Editing a nanobody against a YbjQ family protein

The target was a YbjQ family protein from Gammaproteobacteria: MEKVVIVVTTNEIHKKEICAYHGVAKGVVVKKPSLKQVWKSGITFTGNNDDALTNVSEEAREQAYGLMIEDAKRLGANAIIGMRYGSVSAEEGRVEVVAYGTAVTVEQVA

The starting nanobody, numbered sequentially rather than by an antibody scheme, was: DVQLQESGGGLVQAGGSLRLSCAASGSISSLDSTGWWRQAPGKEREFVARIDSGGKTLLADSVKGRFTISIDSAENTLALQMNRLKPEDTAVYYCFARTIGFYWGQGTQVTVSS

Predicted structure:
Amino acid sequence: MEKVVIVVTTNEIHKKEICAYHGVAKGVVVKKPSLKQVWKSGITFTGNNDDALTNVSEEAREQAYGLMIEDAKRLGANAIIGMRYGSVSAEEGRVEVVAYGTAVTVEQVA
Amino acid sequence: DVQLQESGGGLVQAGGSLRLSCAASGSISSLDSTGWWRQAPGKEREFVARIDSGGKTLLADSVKGRFTISIDSAENTLALQMNRLKPEDTAVYYCFARTIGFYWGQGTQVTVSS
């Protein structure tokens, strides 16, 4: 059974106390939408061509999140607090996505 | 806590198919999302597919059109149907569950020979 990593955007986890700080856990991914996805978005007229960028961003967020989890485990953490996503558009339609937070060890408050 | 157990891996010729299953100890329909990751030797884990509580799916571009993800609520299992397999699909496949926590399974080996 794999150890769970609790992930929250808050700086505390209800009924848990922080026993150790392990630094920043992060996952970083760079993705580019495929030509096929860009073409499909241009055909679907529910607004604009955002579907290709949305799909690339969602995949990138999933990948970054999983890498962040692996990074937290490597740091010896069982939780990540203050979790955030960050993104930067790059040239040629590339998207850089970061998932990050403070890696901590928490224990149940008695 | 959610316990996950993968099955269905094995050796298959390129162009063939495999179906992976993941059994969960809790109700799969109550998860925020569930899906599959994979890890080839010497590489970082790679996202493969996700299905969320609303039934919306997301597949990595590298497997789109070849892999299908589904949930069988009656059997409480997650499945990954893998068609037109390529040698580069060779990896250990892990199912995951996301709720308040994030859970990985033990992994099942898929080997695609040329």
């Amino acid at each position: 059974m794999e150890k769970v990593v609790i992930v929250v955007t808050t700086n505390e986890i209800h009924k848990k106390e922080i026993c150790a700080y392990h630094g920043v856990a992060k996952g970083v991914v760079v993705k580019k939408p495929s030509l096929k996805q860009v073409w499909k978005s241009g055909i679907t007229f529910t607004g604009n061509n955002d579907d290709a960028l949305t799909n690339v961003s969602e995949e990138a967020r999933e990948q970054a999140y999983g890498l962040m989890i692996e990074d937290a485990k490597r740091l010896g953490a069982n939780a990540i607090i203050g979790m955030r996503y960050g993104s930067v558009s790059a040239e040629e339609g590339r998207v850089e996505v970061v998932a990050y937070g403070t890696a901590v060890t928490v224990e149940q408050v008695a | 806590d959610v316990q996950l157990q993968e099955s269905g891996g094995g050796l298959v010729q390129a162009g063939g198919s495999l179906r992976l299953s993941c059994a969960a100890s809790g109700s799969i329909s109550s998860l925020d999302s569930t899906g599959w990751w994979r890890q080839a030797p010497g590489k970082e884990r790679e996202f493969v597919a996700r299905i969320d509580s609303g039934g919306k799916t997301l597949l990595a571009d590298s497997v789109k059109g070849r892999f299908t993800i589904s949930i069988d609520s009656a059997e409480n299992t997650l499945a990954l149907q893998m068609n037109r397999l390529k040698p580069e699909d060779t990896a250990v496949y892990y199912c995951f569950a996301r709720t308040i926590g994030f859970y990985w399974g033990q992994g099942t080996q898929v080997t695609v020979s040329s």

All structures and effects of edits were computed predictions, not measurements.

1. If I had to sum up T34M with R98M in a few words, it'd be far worse predicted binding. The binder's R98, in CDR3, had rested against target Y65, while T34, in its CDR1, had no steady partner. With both methionines in, the nanobody could not be placed reliably on the target. Either edit could have been responsible, and the starting design remained the template, the best design so far.

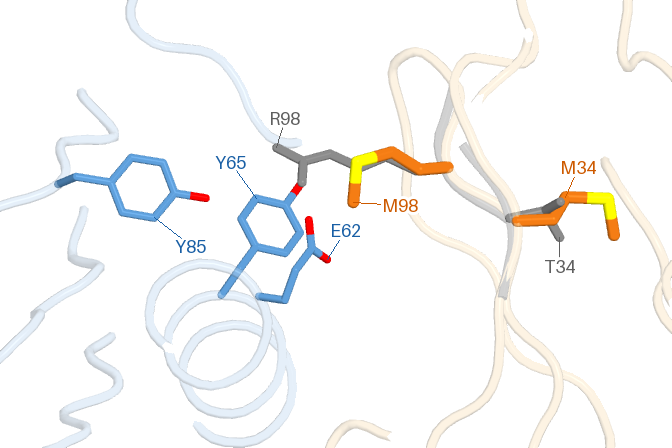
R98M and T34M are laid onto the template's pose near target E62, Y65 and Y85, with old side chains gray, new ones orange and target residues blue. Here and below, any dashes link polar atoms that lie close in one sampled model; only those that persist from model to model count as bonds in the text.

2. The R98F variant was built from the template, and it was predicted to be the much weaker binder. Phenylalanine might seem a natural partner for target Y65, but no dependable binding arrangement emerged. Arginine's positive charge or flexible reach probably mattered on this acidic stretch of the target.

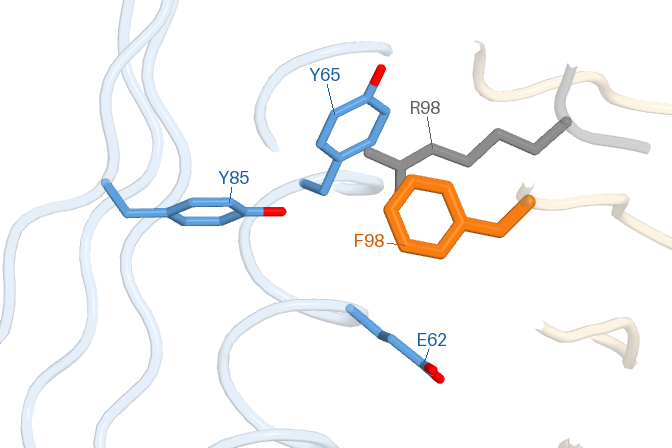
R98F is shown with target E62, Y65 and Y85.

3. When L58H was made in this binder, predicted binding went down sharply. The CDR2 leucine had leaned on target E58, and the histidine variant found no settled position. Leucine may have fitted the carbon stretch of that glutamate better than a flat, polar ring could.

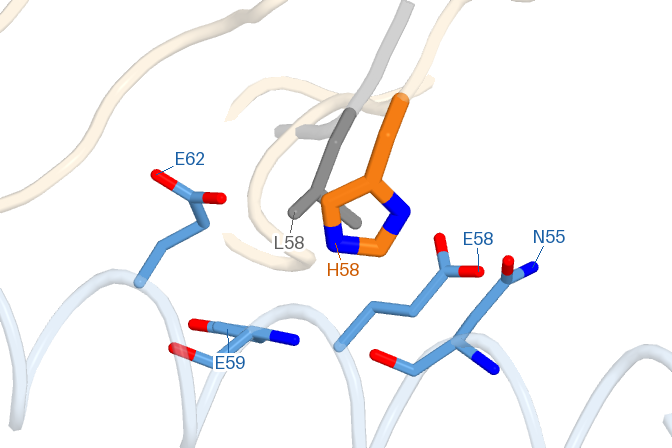
L58H is shown with target N55, E58, E59 and E62.

4. Carrying I100L, the binder was about unchanged in predicted binding relative to the template. Leucine lay against target I6 as the CDR3 isoleucine had, suggesting that the exact branching mattered little. Nearby, binder Y103 picked up target E2, and binder W104 traded E2 for target I69. The edit was not kept.

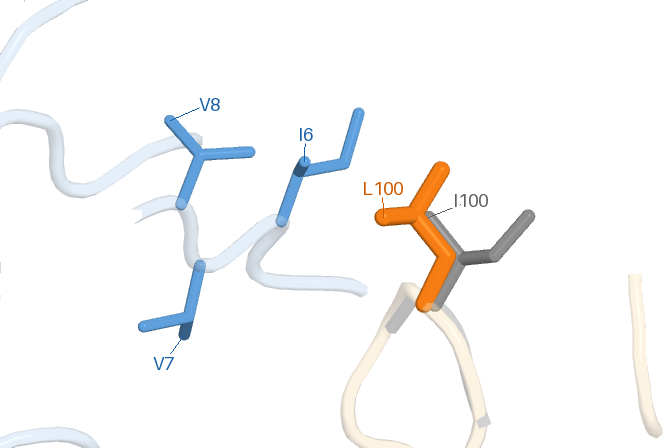
I100L is shown with target I6, V7 and V8.

5. My short verdict on L58V with R98Y would be far worse, as predictions go. The binder's leucine had met target E58 and its arginine target Y65, but the variant's placement was too uncertain to read. Valine's shorter reach and the lost charge were both plausible causes.

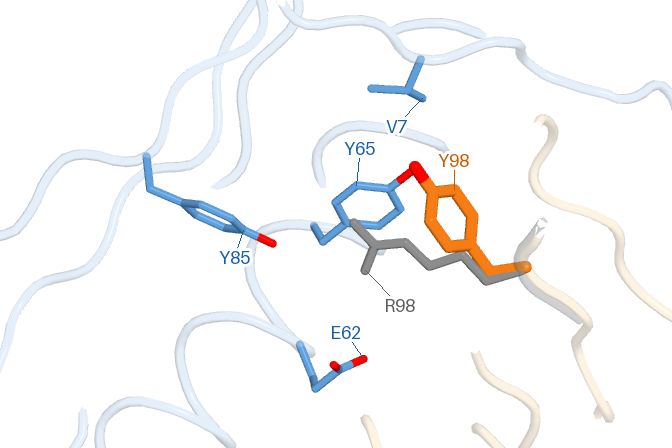
R98Y is laid onto the template's pose near target V7, E62, Y65 and Y85.

6. Built from the template, the variant with R98F and I100D was computed to be much the weaker binder. The old side chains had touched target Y65 and I6, respectively, and no trustworthy arrangement replaced those contacts. R98F alone had already caused a large drop, so this said little about aspartate.

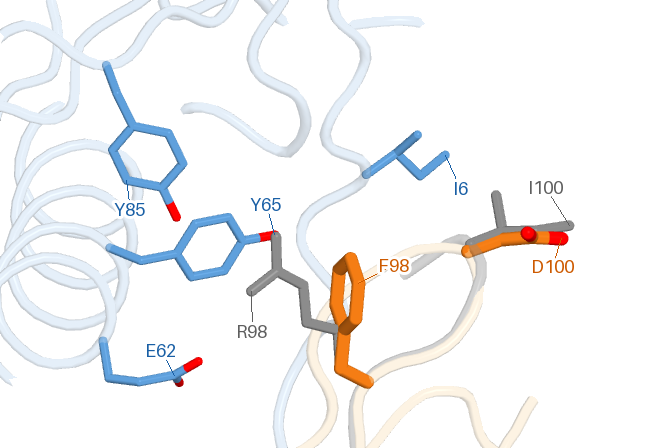
R98F and I100D are laid onto the template's pose near target I6, E62, Y65 and Y85.

7. With R98Y and G101I in the binder, expected binding fell steeply. G101, in CDR3, had only grazed target V4, V5 and I6, and the variant could not be positioned with confidence. Isoleucine might have crowded that strand, but losing the arginine beside target Y65 could have been enough.

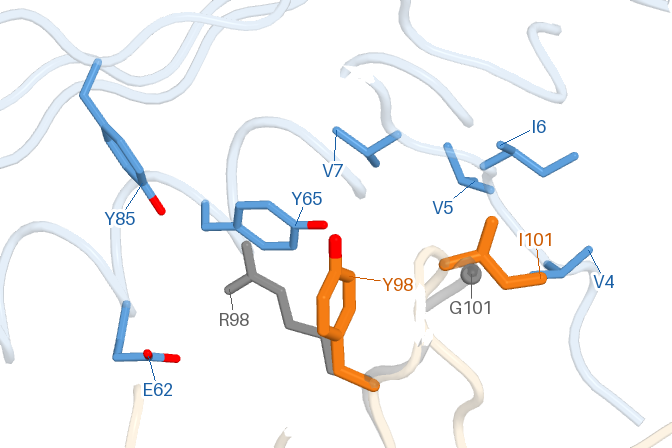
R98Y and G101I are laid onto the template's pose near target V4 to V7, E62, Y65 and Y85.

8. Carrying R50Y, the binder was severely impaired in predicted binding. This CDR2 arginine had formed salt bridges with E58 and E62 on a target helix. Neutral tyrosine cannot pair charges that way, which likely explained why the variant had no clear place on the target.

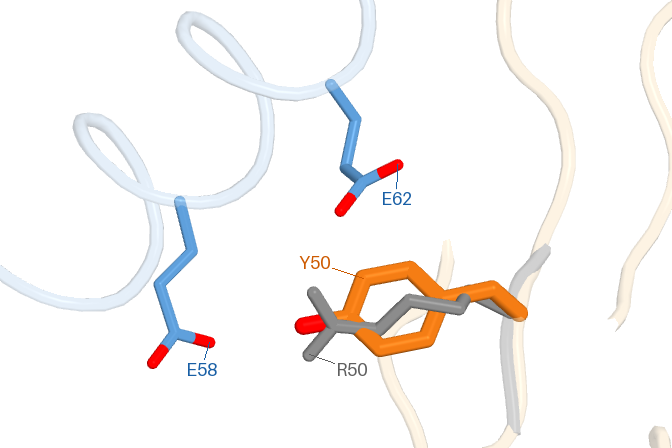
R50Y is laid onto the template's pose near target E58 and E62.

9. If I had to sum up the prediction for F102G in a word, it'd be worse. The CDR3 phenylalanine had nestled against target Y65 and I69 while its backbone hydrogen-bonded to that of target V5. The variant's position was uncertain. Glycine removed the ring and may also have loosened the backbone pairing.

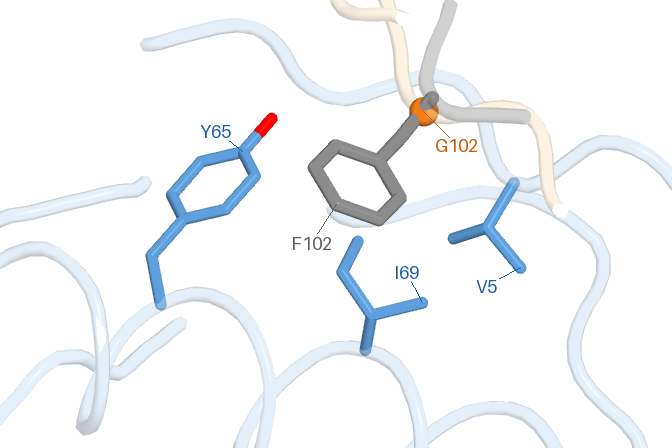
F102G is shown with target V5, Y65 and I69.

10. The variant combining R50Y and R98Y was modelled as a far weaker binder than the template. It gave up the arginine bridging target E58 and E62 along with the one beside target Y65, and no convincing complex formed. The second tyrosine evidently did not rescue R50Y.

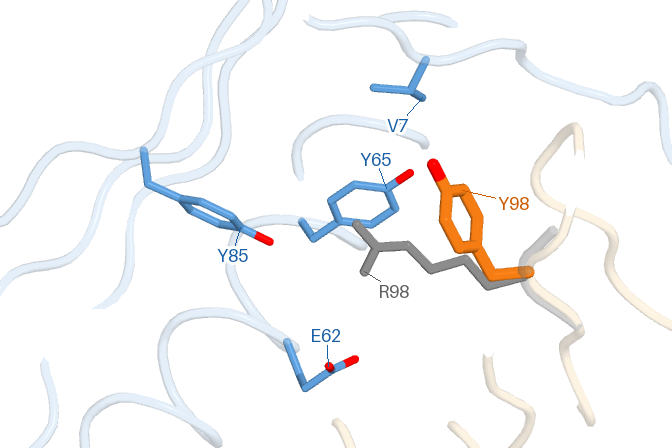
R98Y is laid onto the template's pose near target V7, E62, Y65 and Y85.

11. When T34I and G101A were made together, predicted binding went up. Alanine sat against target I6, which glycine had only brushed, while binder position 34 still had no steady partner. Binder W104 left target E2, gaining contact with target K3 and V4 and a backbone hydrogen bond to K3. Binder R50 lost its close packing with target E62 but kept that salt bridge. Alanine may have steadied CDR3 along the target strand, though neither edit was tested alone. This variant became the template.

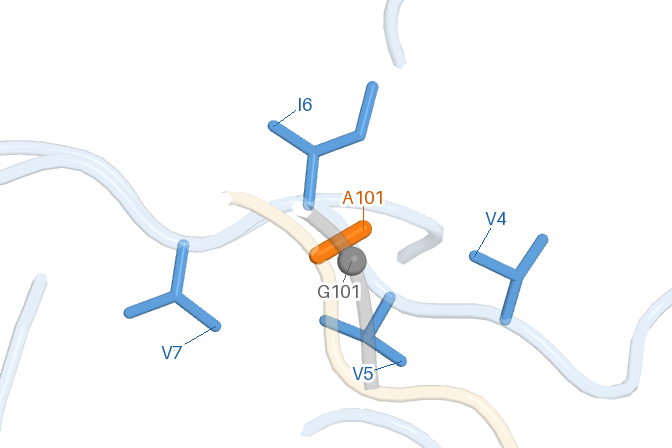
G101A is shown with target V4, V5, I6 and V7.

12. Carrying R50Y, the binder was impaired in predicted binding relative to the new template. Tyrosine lay against target E62 in place of arginine's salt bridge, and binder R98 formed a bridge to that glutamate instead. This may have softened the loss, but position 50 still appeared to favor a positive charge, and the arginine stayed.

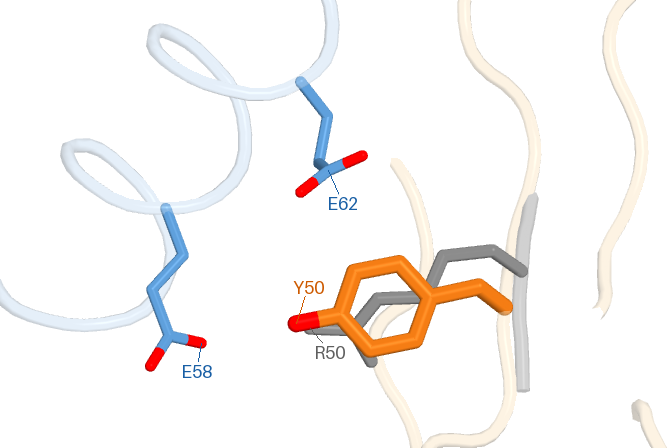
R50Y is shown with target E58 and E62.

13. Summed up briefly, the prediction for L58S was far worse. The binder's leucine had still been resting on target E58, and with serine no reliable placement emerged. A small polar side chain probably could not supply the same nonpolar surface.

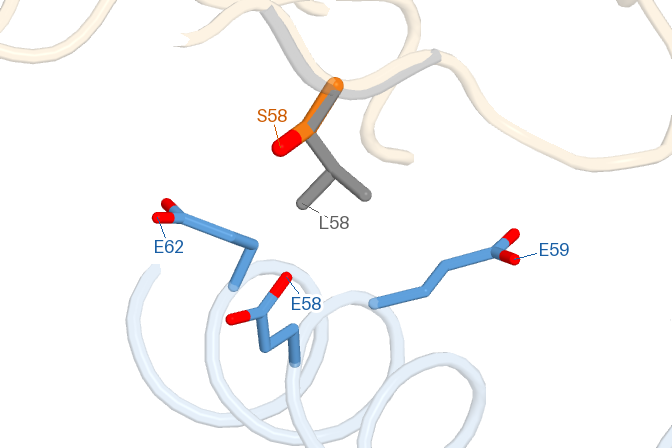
L58S is laid onto the template's pose near target E58, E59 and E62.

14. The I100T variant was built from the template, and it was predicted to be the stronger binder. Threonine kept the hydrogen bond that isoleucine's backbone made with the backbone of target V7, and binder R98 gained a salt bridge to target E62. Both residues branch close to the backbone, which suits a strand, so the smaller, more polar threonine may have preserved the pairing while letting the loop adjust. The edit joined the template.

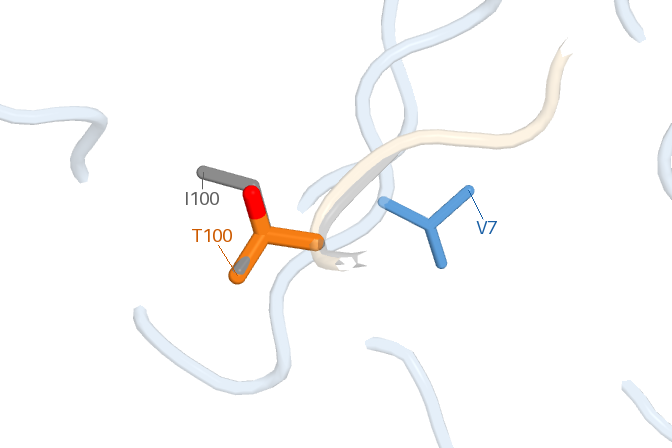
I100T is shown with target V7.

15. Once R50Y and L58F were made in this binder, computed binding dropped a long way. The arginine had paired with target E62 and the leucine had touched target E58, but the new rings had no dependable contacts to inspect. R50Y had already hurt on its own, leaving phenylalanine's share unclear.

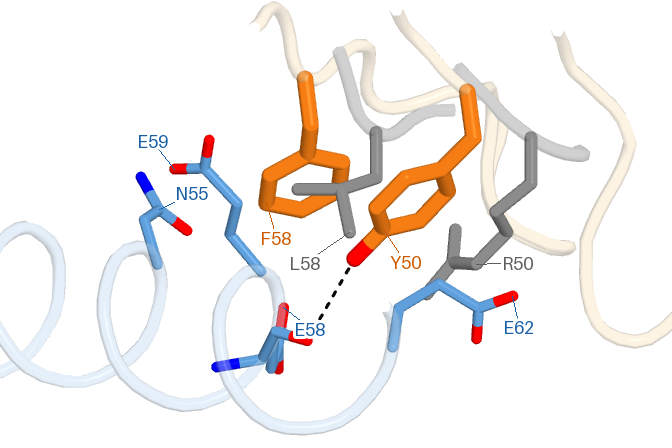
L58F and R50Y are shown with target N55, E58, E59 and E62.

16. Carrying R98N, the binder was greatly impaired in expected binding. In the template, this arginine both bridged to target E62 and lay against target Y65. The variant had no well-defined position, presumably because short, neutral asparagine offered neither the charge nor the reach.

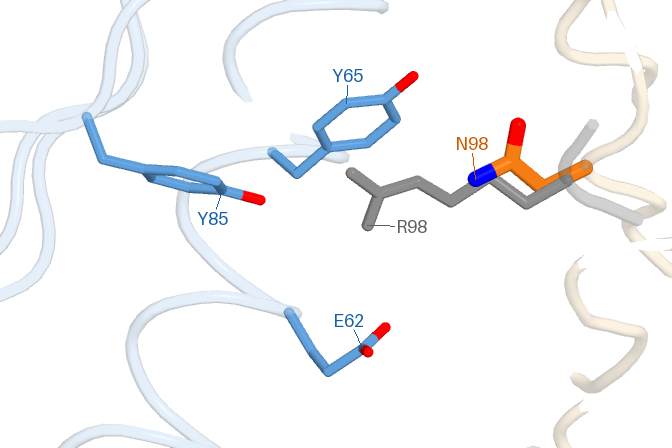
R98N is shown with target E62, Y65 and Y85.

17. If I had to sum up T100D with F102S, I'd call the predicted binding far worse. These binder positions had paired with the backbone of target V7 and V5, and the phenylalanine ring had covered target Y65 and I69. The variant could not be placed securely. Losing the ring likely contributed, as with F102G, and aspartate, a poor strand former, may have added to the damage.

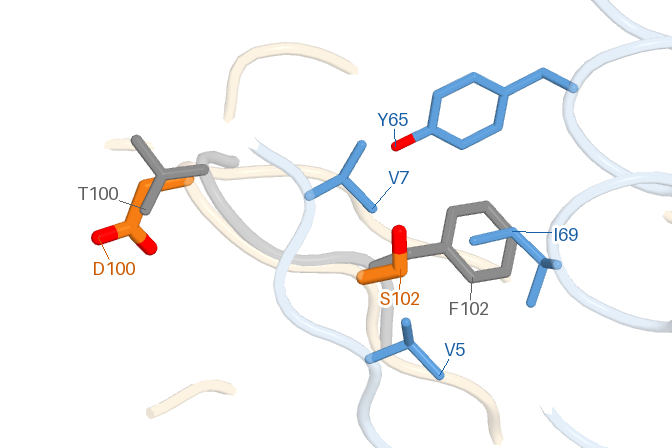
F102S and T100D are laid onto the template's pose near target V5, V7, Y65 and I69.

18. The variant with K56R and Y103S was predicted to be neither clearly stronger nor weaker than the template. Binder K56 had formed a salt bridge with target E58, whereas arginine found no lasting partner. Binder Y103 had leaned on target V4, whereas serine only skimmed target K3 and V4. Either the old contacts mattered little or something offset their loss, perhaps binder W104's new contact with target I69. Neither edit was kept.

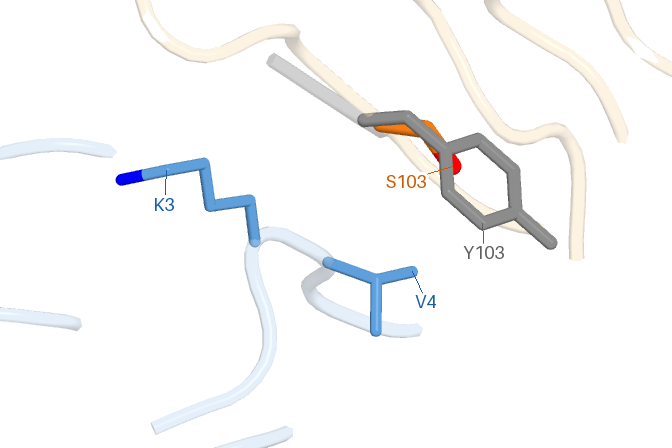
Y103S is shown with target K3 and V4.

The best design overall was variant 14, carrying T34I, I100T and G101A: DVQLQESGGGLVQAGGSLRLSCAASGSISSLDSIGWWRQAPGKEREFVARIDSGGKTLLADSVKGRFTISIDSAENTLALQMNRLKPEDTAVYYCFARTTAFYWGQGTQVTVSS

It was predicted to bind far better than the starting nanobody, although confidence in its modelled interface was only moderate.

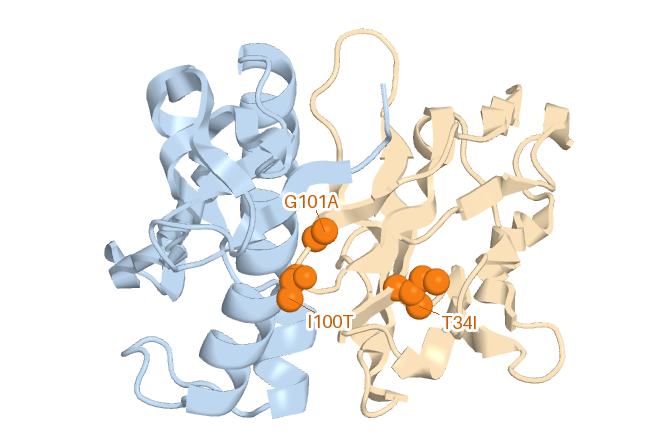
The whole final complex is shown with the target pale blue, the binder pale orange and the side chains that differ from the start as orange spheres.

The predictions favored a binder that engaged both an acidic helix and a strand on this target. At the helix, they favored arginines at binder positions 50 and 98, both pairing with target E62, with R98 also against target Y65. They also favored leucine at binder position 58, against target E58. The binder's framework residues W37, E44, R45, F47 and D61 touched this helix too, but were never edited.

Along the strand, the favored design paired the backbones of binder T100, F102 and W104 with target V7, V5 and K3, and set the F102 ring against target Y65 and I69. Threonine outdid isoleucine at binder position 100, while the binder's A101 and I34 were favored as a pair. Its positions 56 and 103 tolerated a joint change.

The predictions argued against replacing either key arginine with a neutral residue, even an aromatic one, against histidine or serine at binder position 58, and against stripping the ring from binder position 102.